Engineer: The target is an AlpA family transcriptional regulator from Phenylobacterium sp.

Target sequence: MTQQTKKKLIAWKAVRPMVGDLGRTTWWRLVRDGKAPQPVQLTPGRIAWVESEILDWIDRRQPTYAKAAAHVLPETPERIIRR

Starting minibinder: SEEEERLLAEAAEYFEENEEEYLGEYSEEELEEMAEDMDPDAVEWLLLVIIDSKDFVEARRILALYFRWMVRMGVKSASIRRLMAMAYKSAILQ

Structure prediction before any mutation:
Amino acid sequence: MTQQTKKKLIAWKAVRPMVGDLGRTTWWRLVRDGKAPQPVQLTPGRIAWVESEILDWIDRRQPTYAKAAAHVLPETPERIIRR
Amino acid sequence: SEEEERLLAEAAEYFEENEEEYLGEYSEEELEEMAEDMDPDAVEWLLLVIIDSKDFVEARRILALYFRWMVRMGVKSASIRRLMAMAYKSAILQ
């Protein structure tokens, strides 16, 4: 239909450039610690990630400017207008 | 380490002795294709899953495939060999 159409499975070689060329050991530690998407098993000797999960993970990265923004705007931090 | 290599030798012997039980459903051609499909990076990850969870679907059959692959291909990676020993301990010896 008109929503997200198909899941796409991608291997580490495709994931790596998407995540800033992180070292594989670093990536595995993030996955093991639950801080990055877990792969699915394709065969006894192959794994892959769902591409949309990688894209969502990328979207959730904290910009370094966001951490500095409170420091750069010293007096009026954005107030939470939430329930 | 000496202990890890001794355990690997024990495990290789175990899976060779039990090859029919774990791998008997596969033809030699299928086993060859599966060995060619083995991505060391994926094997390393899946070994970590076997070790951590102790309850990975068909972990023992998968481990038999990995030991056959390791022996036949002469896998020398210290990290894979260490993980193979740990997985054998976890899945077979407990």

Analyst: All structures and binding outcomes here are computed predictions, not measurements.

Engineer: The binder's Leu46, in helix 3, rests against target Gln41 and Ile47. Does asparagine in its place strengthen, weaken or preserve binding?

Analyst: Preserves it, by this estimate, so the starting design remains our reference. Asparagine hydrogen-bonds to target Gln41 and the Pro44 backbone, perhaps offsetting the lost packing.

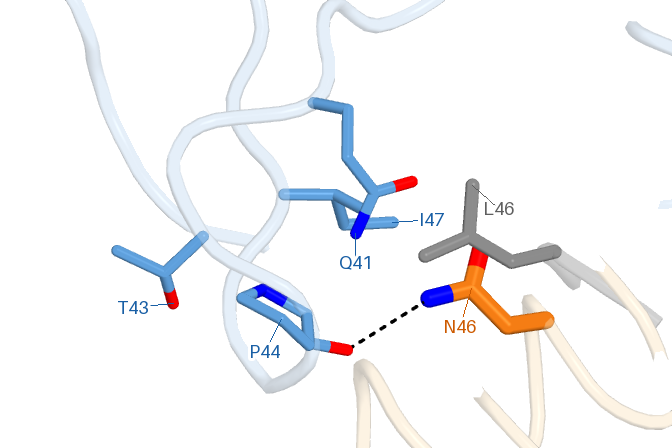
Asparagine (orange) in place of Leu46 (gray), with target Gln41, Pro44 and Ile47 (blue). Throughout, dashed lines are the polar contacts of just the one model drawn; the text goes by what most predictions agree on, which may be fewer bonds.

Engineer: Ile62, in binder helix 4, only grazes target Gln41 and Pro44. Would a variant with leucine there outcompete the reference?

Analyst: Yes, it is predicted to, and it becomes the reference. Leucine settles against target Pro44, probably because its different branching fits the ring better.

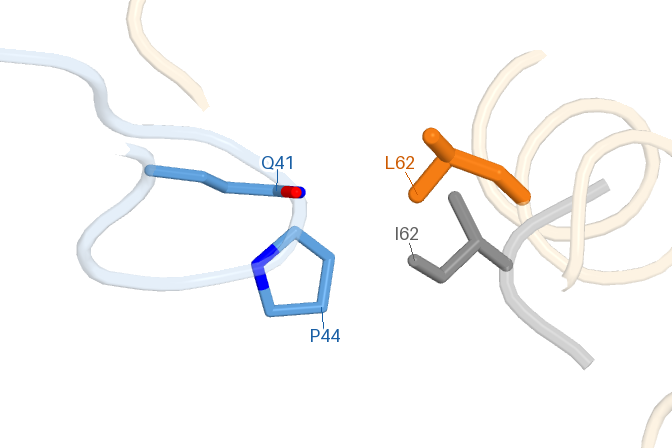
Leucine in place of Ile62, with target Gln41 and Pro44.

Engineer: The binder's loop residue Asp37 bonds with target Thr43 and Arg46, while Asp52 in helix 3 touches target Trp28 and Arg32. True or false: valine in place of Asp37 plus glutamate in place of Asp52 would outperform the reference.

Analyst: False, it is expected to underperform. Valine loses the hydrogen bonds and the Arg46 salt bridge, and glutamate finds no lasting contact. Either swap could be responsible.

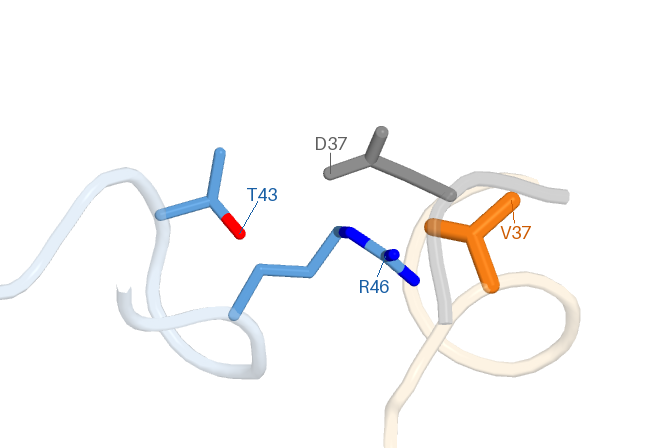
Valine in place of Asp37, with target Thr43 and Arg46.

Engineer: Trp45, in binder helix 3, contacts target Trp27, Trp28, Val31, Pro39, Ile47 and Trp49; Leu65 in helix 4 meets target Pro44. What does valine in place of both do?

Analyst: It weakens binding, by this estimate. Val65 still meets Pro44, but Val45 reaches only Trp28 and Ile47, and the binder shifts. Valine probably underfills the hydrophobic patch, though neither swap is isolated.

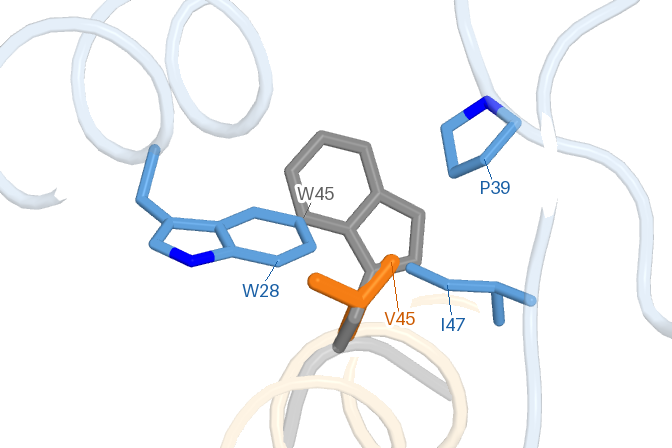
Valine in place of Trp45, with target Trp28, Pro39 and Ile47, the old binder overlaid on the new pose.

Engineer: Glu44, in binder helix 3, has no stable target contact in the reference. Would phenylalanine there compete better?

Analyst: No, it is predicted to lose. The ring gains packing against target Arg24, so the contacts don't explain the decline.

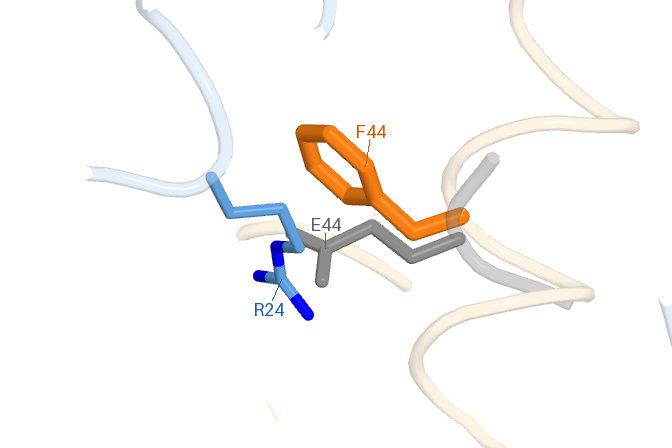
Phenylalanine in place of Glu44, with target Arg24.

Engineer: True or false: histidine in place of Leu62, which lies against target Pro44, would outperform the reference.

Analyst: False, its modelled binding is weaker. Histidine still touches Pro44, but binder Trp45 loses target Pro39. A polar ring may suit this spot less than leucine does.

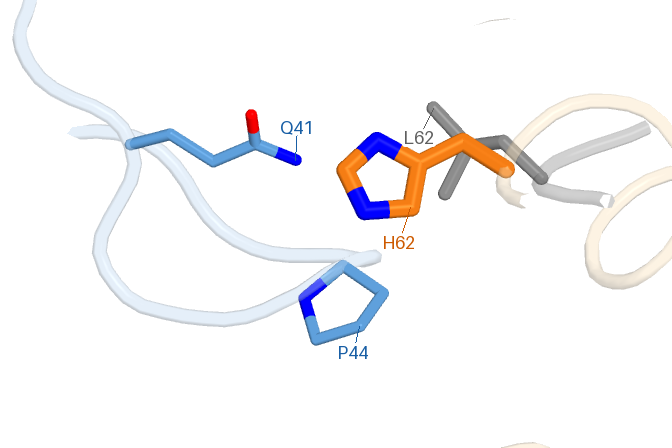
Histidine in place of Leu62, with target Gln41 and Pro44.

Engineer: Ala42, in binder helix 3, sits against target Arg46 and Ile47, and the binder's loop residue Phe56 brushes target Gln41. What is your estimate for glutamine in place of Ala42 with leucine in place of Phe56?

Analyst: Predicted binding weakens greatly, and no reliable bound arrangement emerges. Glutamine may be too large for alanine's space, though the other swap could contribute.

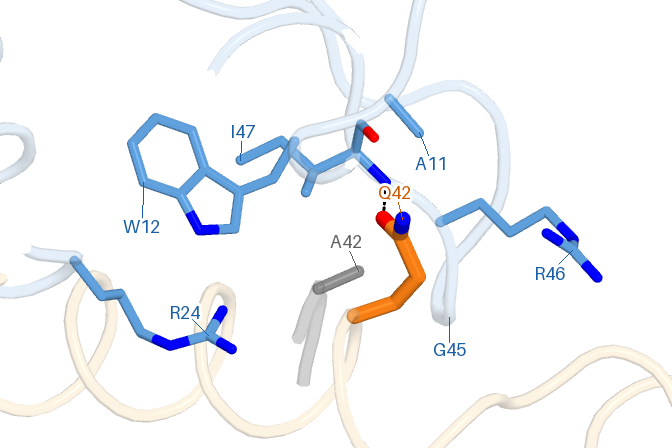
Glutamine in place of Ala42, with target Arg24, Arg46 and Ile47.

Engineer: Binder Asp37 hydrogen-bonds to target Thr43 and pairs with Arg46's charge. Would asparagine there outcompete the reference?

Analyst: Plausibly not; they are predicted to be evenly matched, so aspartate stays. Asparagine keeps only a backbone hydrogen bond to Arg46, suggesting the salt bridge is dispensable.

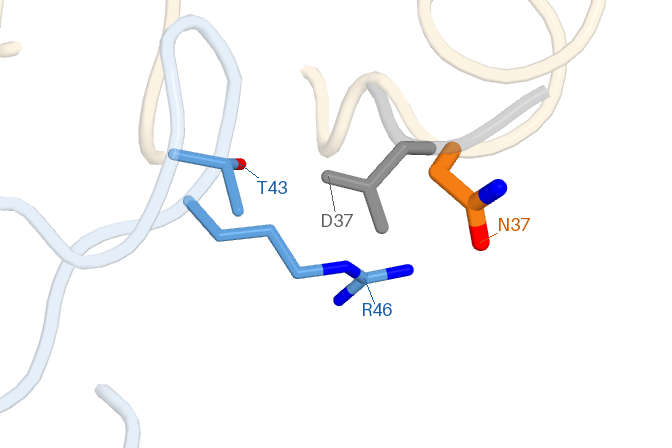
Asparagine in place of Asp37, with target Thr43 and Arg46.

Engineer: In binder helix 3, Ala42 adjoins target Arg46 and Ile47, and Leu48 touches target Trp28. True or false: lysine in place of Ala42 plus proline in place of Leu48 would outperform the reference.

Analyst: False, it is expected to fall far behind, with no dependable placement on the target. Lysine could crowd the interface, and proline could distort the helix.

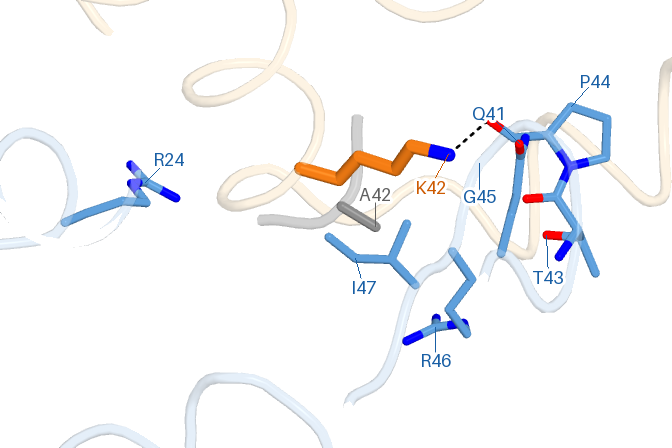
Lysine in place of Ala42, with target Gln41, Arg46 and Ile47.

Engineer: The binder's loop residue Met38 touches target Pro44, and Asp41 in helix 3 forms a salt bridge with target Arg24. How does asparagine in place of Met38 with lysine in place of Asp41 fare?

Analyst: Binding weakens sharply, by this estimate, and the complex is uncertain. Lysine may repel Arg24, and losing methionine's packing could also hurt.

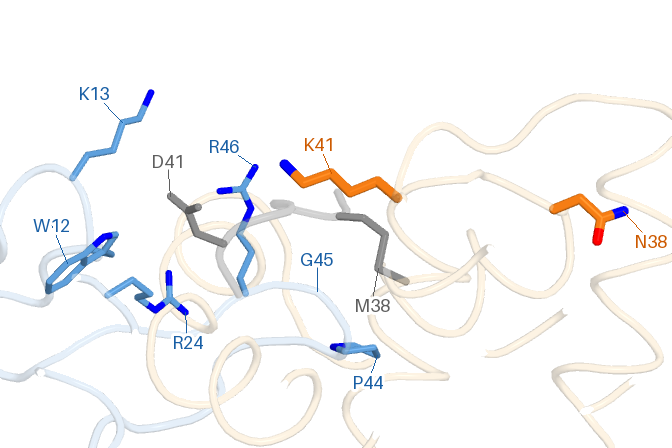
Lysine in place of Asp41 and asparagine in place of Met38, overlaid on the earlier pose, with target Lys13, Arg24 and Pro44.

Engineer: Would phenylalanine in place of Leu46, which contacts target Gln41 and Ile47, beat the reference?

Analyst: No, the prediction is that it loses. The ring keeps both partners and contacts appear elsewhere, but binder Ala42 loses Ile47. The bulk may disturb the close fit nearby.

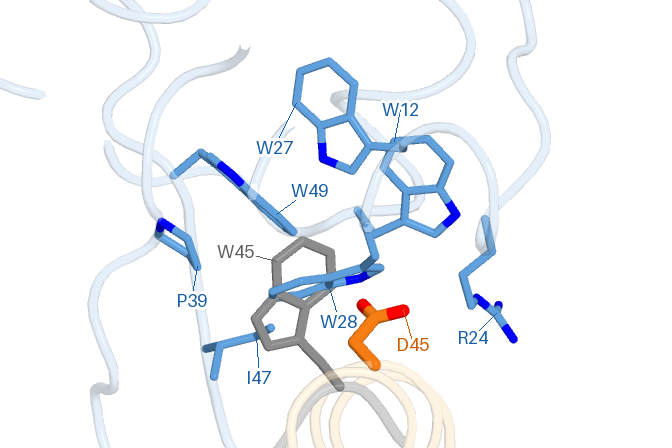
Aspartate in place of Trp45, with target Trp27, Trp28 and Ile47.

Engineer: Taking a step back, there is a variant that precedes that phenylalanine swap: aspartate in place of Trp45, which covers the target's hydrophobic patch, with phenylalanine in place of Leu62, beside target Pro44. Would it outcompete the same reference?

Analyst: No, it is predicted to lose heavily, with no trustworthy docking. Burying a charge among the target's tryptophans is probably costly, though the swaps aren't separated. Neither this variant nor phenylalanine in place of Leu46 carries forward.

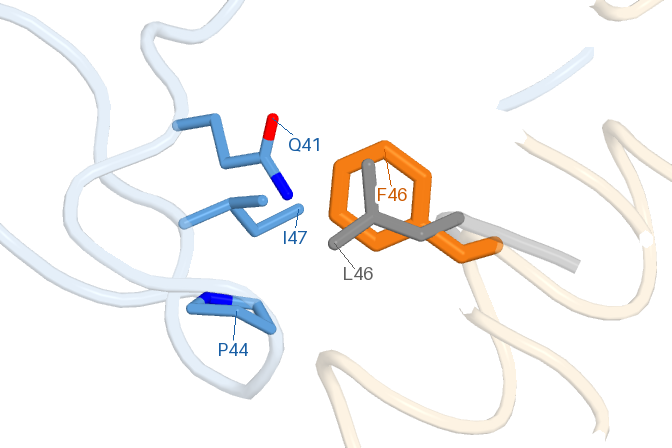
Phenylalanine in place of Leu46, with target Gln41, Pro44 and Ile47.

Engineer: Tyr66, in binder helix 4, leans on target Pro44 and hydrogen-bonds to its backbone. Does lysine there strengthen, weaken or preserve binding?

Analyst: Weakens it severely, by this estimate, leaving no convincing bound structure. Flexible, charged lysine probably cannot replace a ring that both packs and positions a hydroxyl.

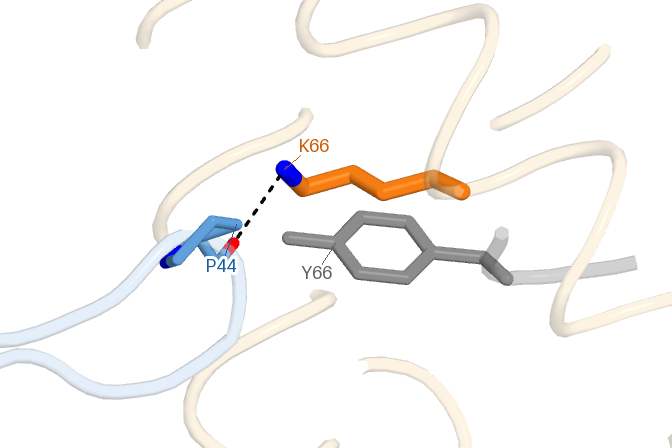
Lysine in place of Tyr66, with target Pro44.

Engineer: Binder Leu48 rests on target Trp28. Would proline there, alone, outcompete the reference?

Analyst: No, it is expected to lose by a wide margin. Proline touches target Arg32 instead. Lacking a backbone amide hydrogen, it likely disrupts helix 3.

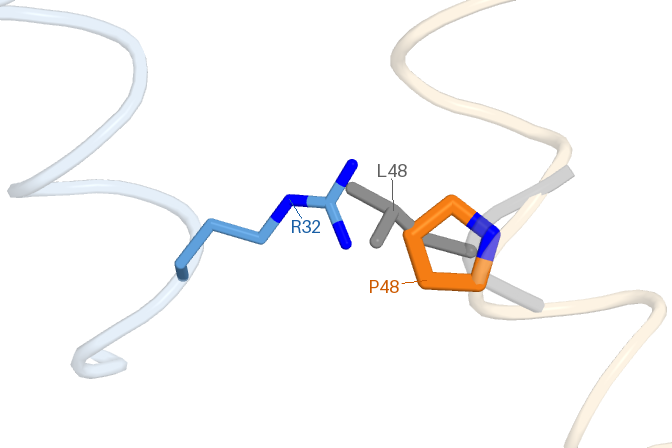
Proline in place of Leu48, with target Arg32, the old binder overlaid on the new pose.

Engineer: True or false: glutamine in place of Met38, the loop contact with target Pro44, would outperform the reference.

Analyst: False, predicted binding is far weaker, and the binder cannot be placed reliably. Glutamine is similar in length, so methionine's nonpolar character seems to matter.

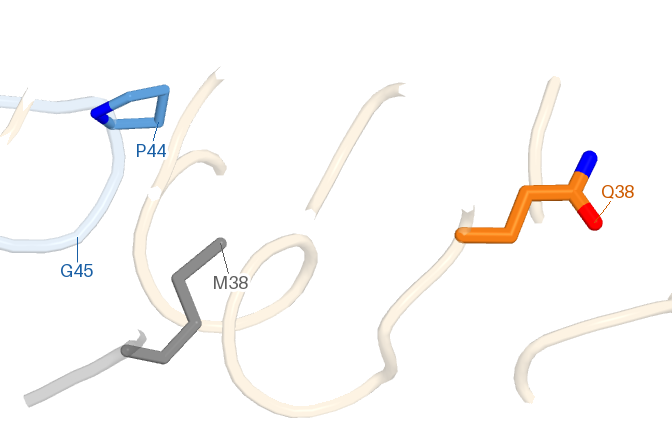
Glutamine in place of Met38, overlaid on the earlier pose, with target Pro44 and Gly45.

Engineer: Met34, in binder helix 2, skims target Pro44, and binder Leu46 meets target Gln41 and Ile47. What does asparagine in place of both do?

Analyst: It strengthens binding, by this estimate, and both swaps join the reference. Asn34 packs against Pro44 as binder Met38 loses that contact, and Asn46 hydrogen-bonds to Gln41. Binder Glu44 now touches target Arg24, and binder Asp52 forms a salt bridge with target Arg32. Asn46 alone was neutral, hinting at Asn34 or the combination, but that was before Leu62 arrived.

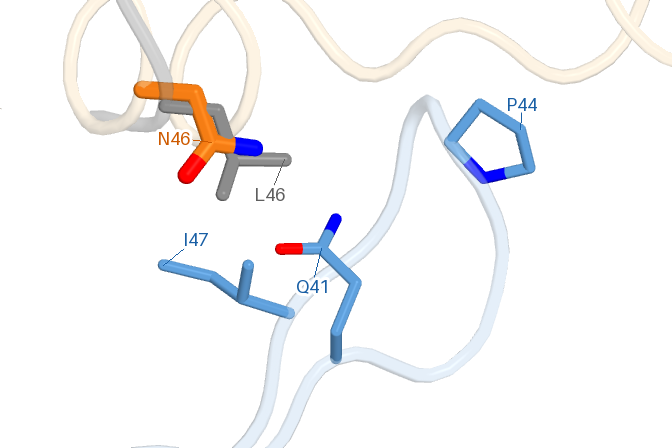
Asparagine in place of Leu46, with target Gln41, Pro44 and Ile47.

Engineer: Binder Asp41 now touches target Trp12 and forms salt bridges with target Lys13 and Arg24. Would phenylalanine there outcompete the reference?

Analyst: Yes, it is predicted to, and it becomes the reference. The ring lies against target Trp12, Arg24, Ile47 and Trp49, and binder Met38 regains target Pro44. Covering this largely hydrophobic surface apparently outweighs the lost salt bridges.

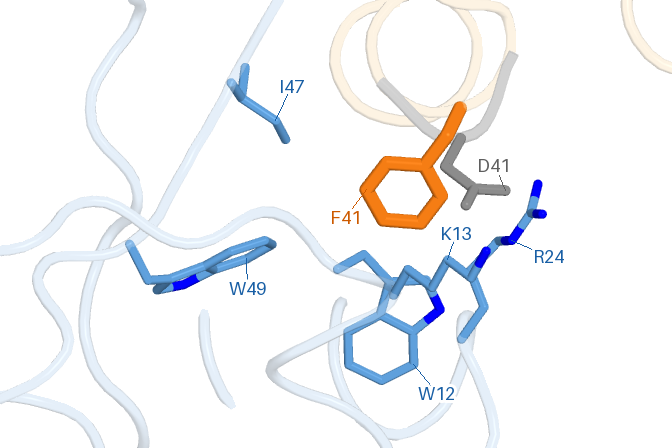
Phenylalanine in place of Asp41, with target Trp12, Arg24, Ile47 and Trp49.

Engineer: Binder Asp37 pairs with target Arg46, and binder Leu48 contacts target Trp28. True or false: glutamate in place of Asp37 plus valine in place of Leu48 would outperform the reference.

Analyst: False, it is expected to underperform badly. Both keep their partners, but binder Trp45 loses target Trp27 and Trp49 and a backbone hydrogen bond to Trp28. Either swap may unsettle that tryptophan.

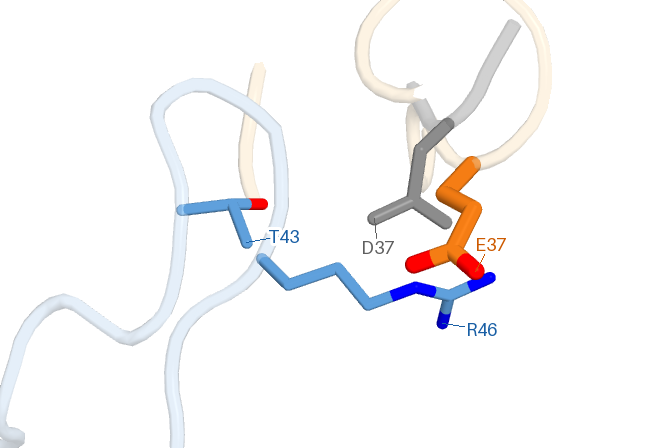
Glutamate in place of Asp37, with target Thr43 and Arg46.

Engineer: Which design comes out best?

Analyst: The one carrying Asn34, Phe41, Asn46 and Leu62. It is predicted to bind far better than the start, with a confidently modelled interface.

Final sequence: SEEEERLLAEAAEYFEENEEEYLGEYSEEELEENAEDMDPFAVEWNLLVIIDSKDFVEARRLLALYFRWMVRMGVKSASIRRLMAMAYKSAILQ

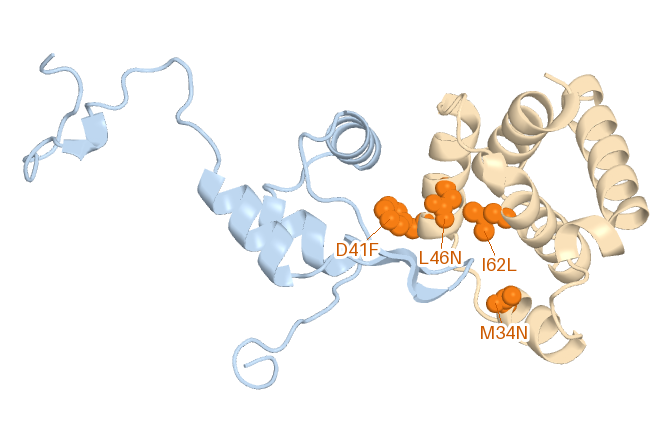
The final complex, with the target pale blue, the binder pale orange and the changed side chains as orange spheres.

Engineer: What does this target want from a binder?

Analyst: The predictions favor large aromatics at binder positions 41 and 45, covering the target's tryptophans and Ile47. Alongside them, helix 3 does best with small Ala42, leucine or asparagine at 46, and Leu48 against target Trp28. Around target Pro44, they favor the binder's nonpolar Met38, Leu62 and Leu65, with Asn34 nearby and Tyr66 bonding to the target backbone. Binder position 37 accepts aspartate or asparagine facing target Arg46.

They argue against proline in helix 3, polar replacements at 38 or 62, lysine at 66, and phenylalanine at 44 or 46. Enlarging Ala42 or shrinking Trp45 also looks risky, though that evidence comes only from paired swaps.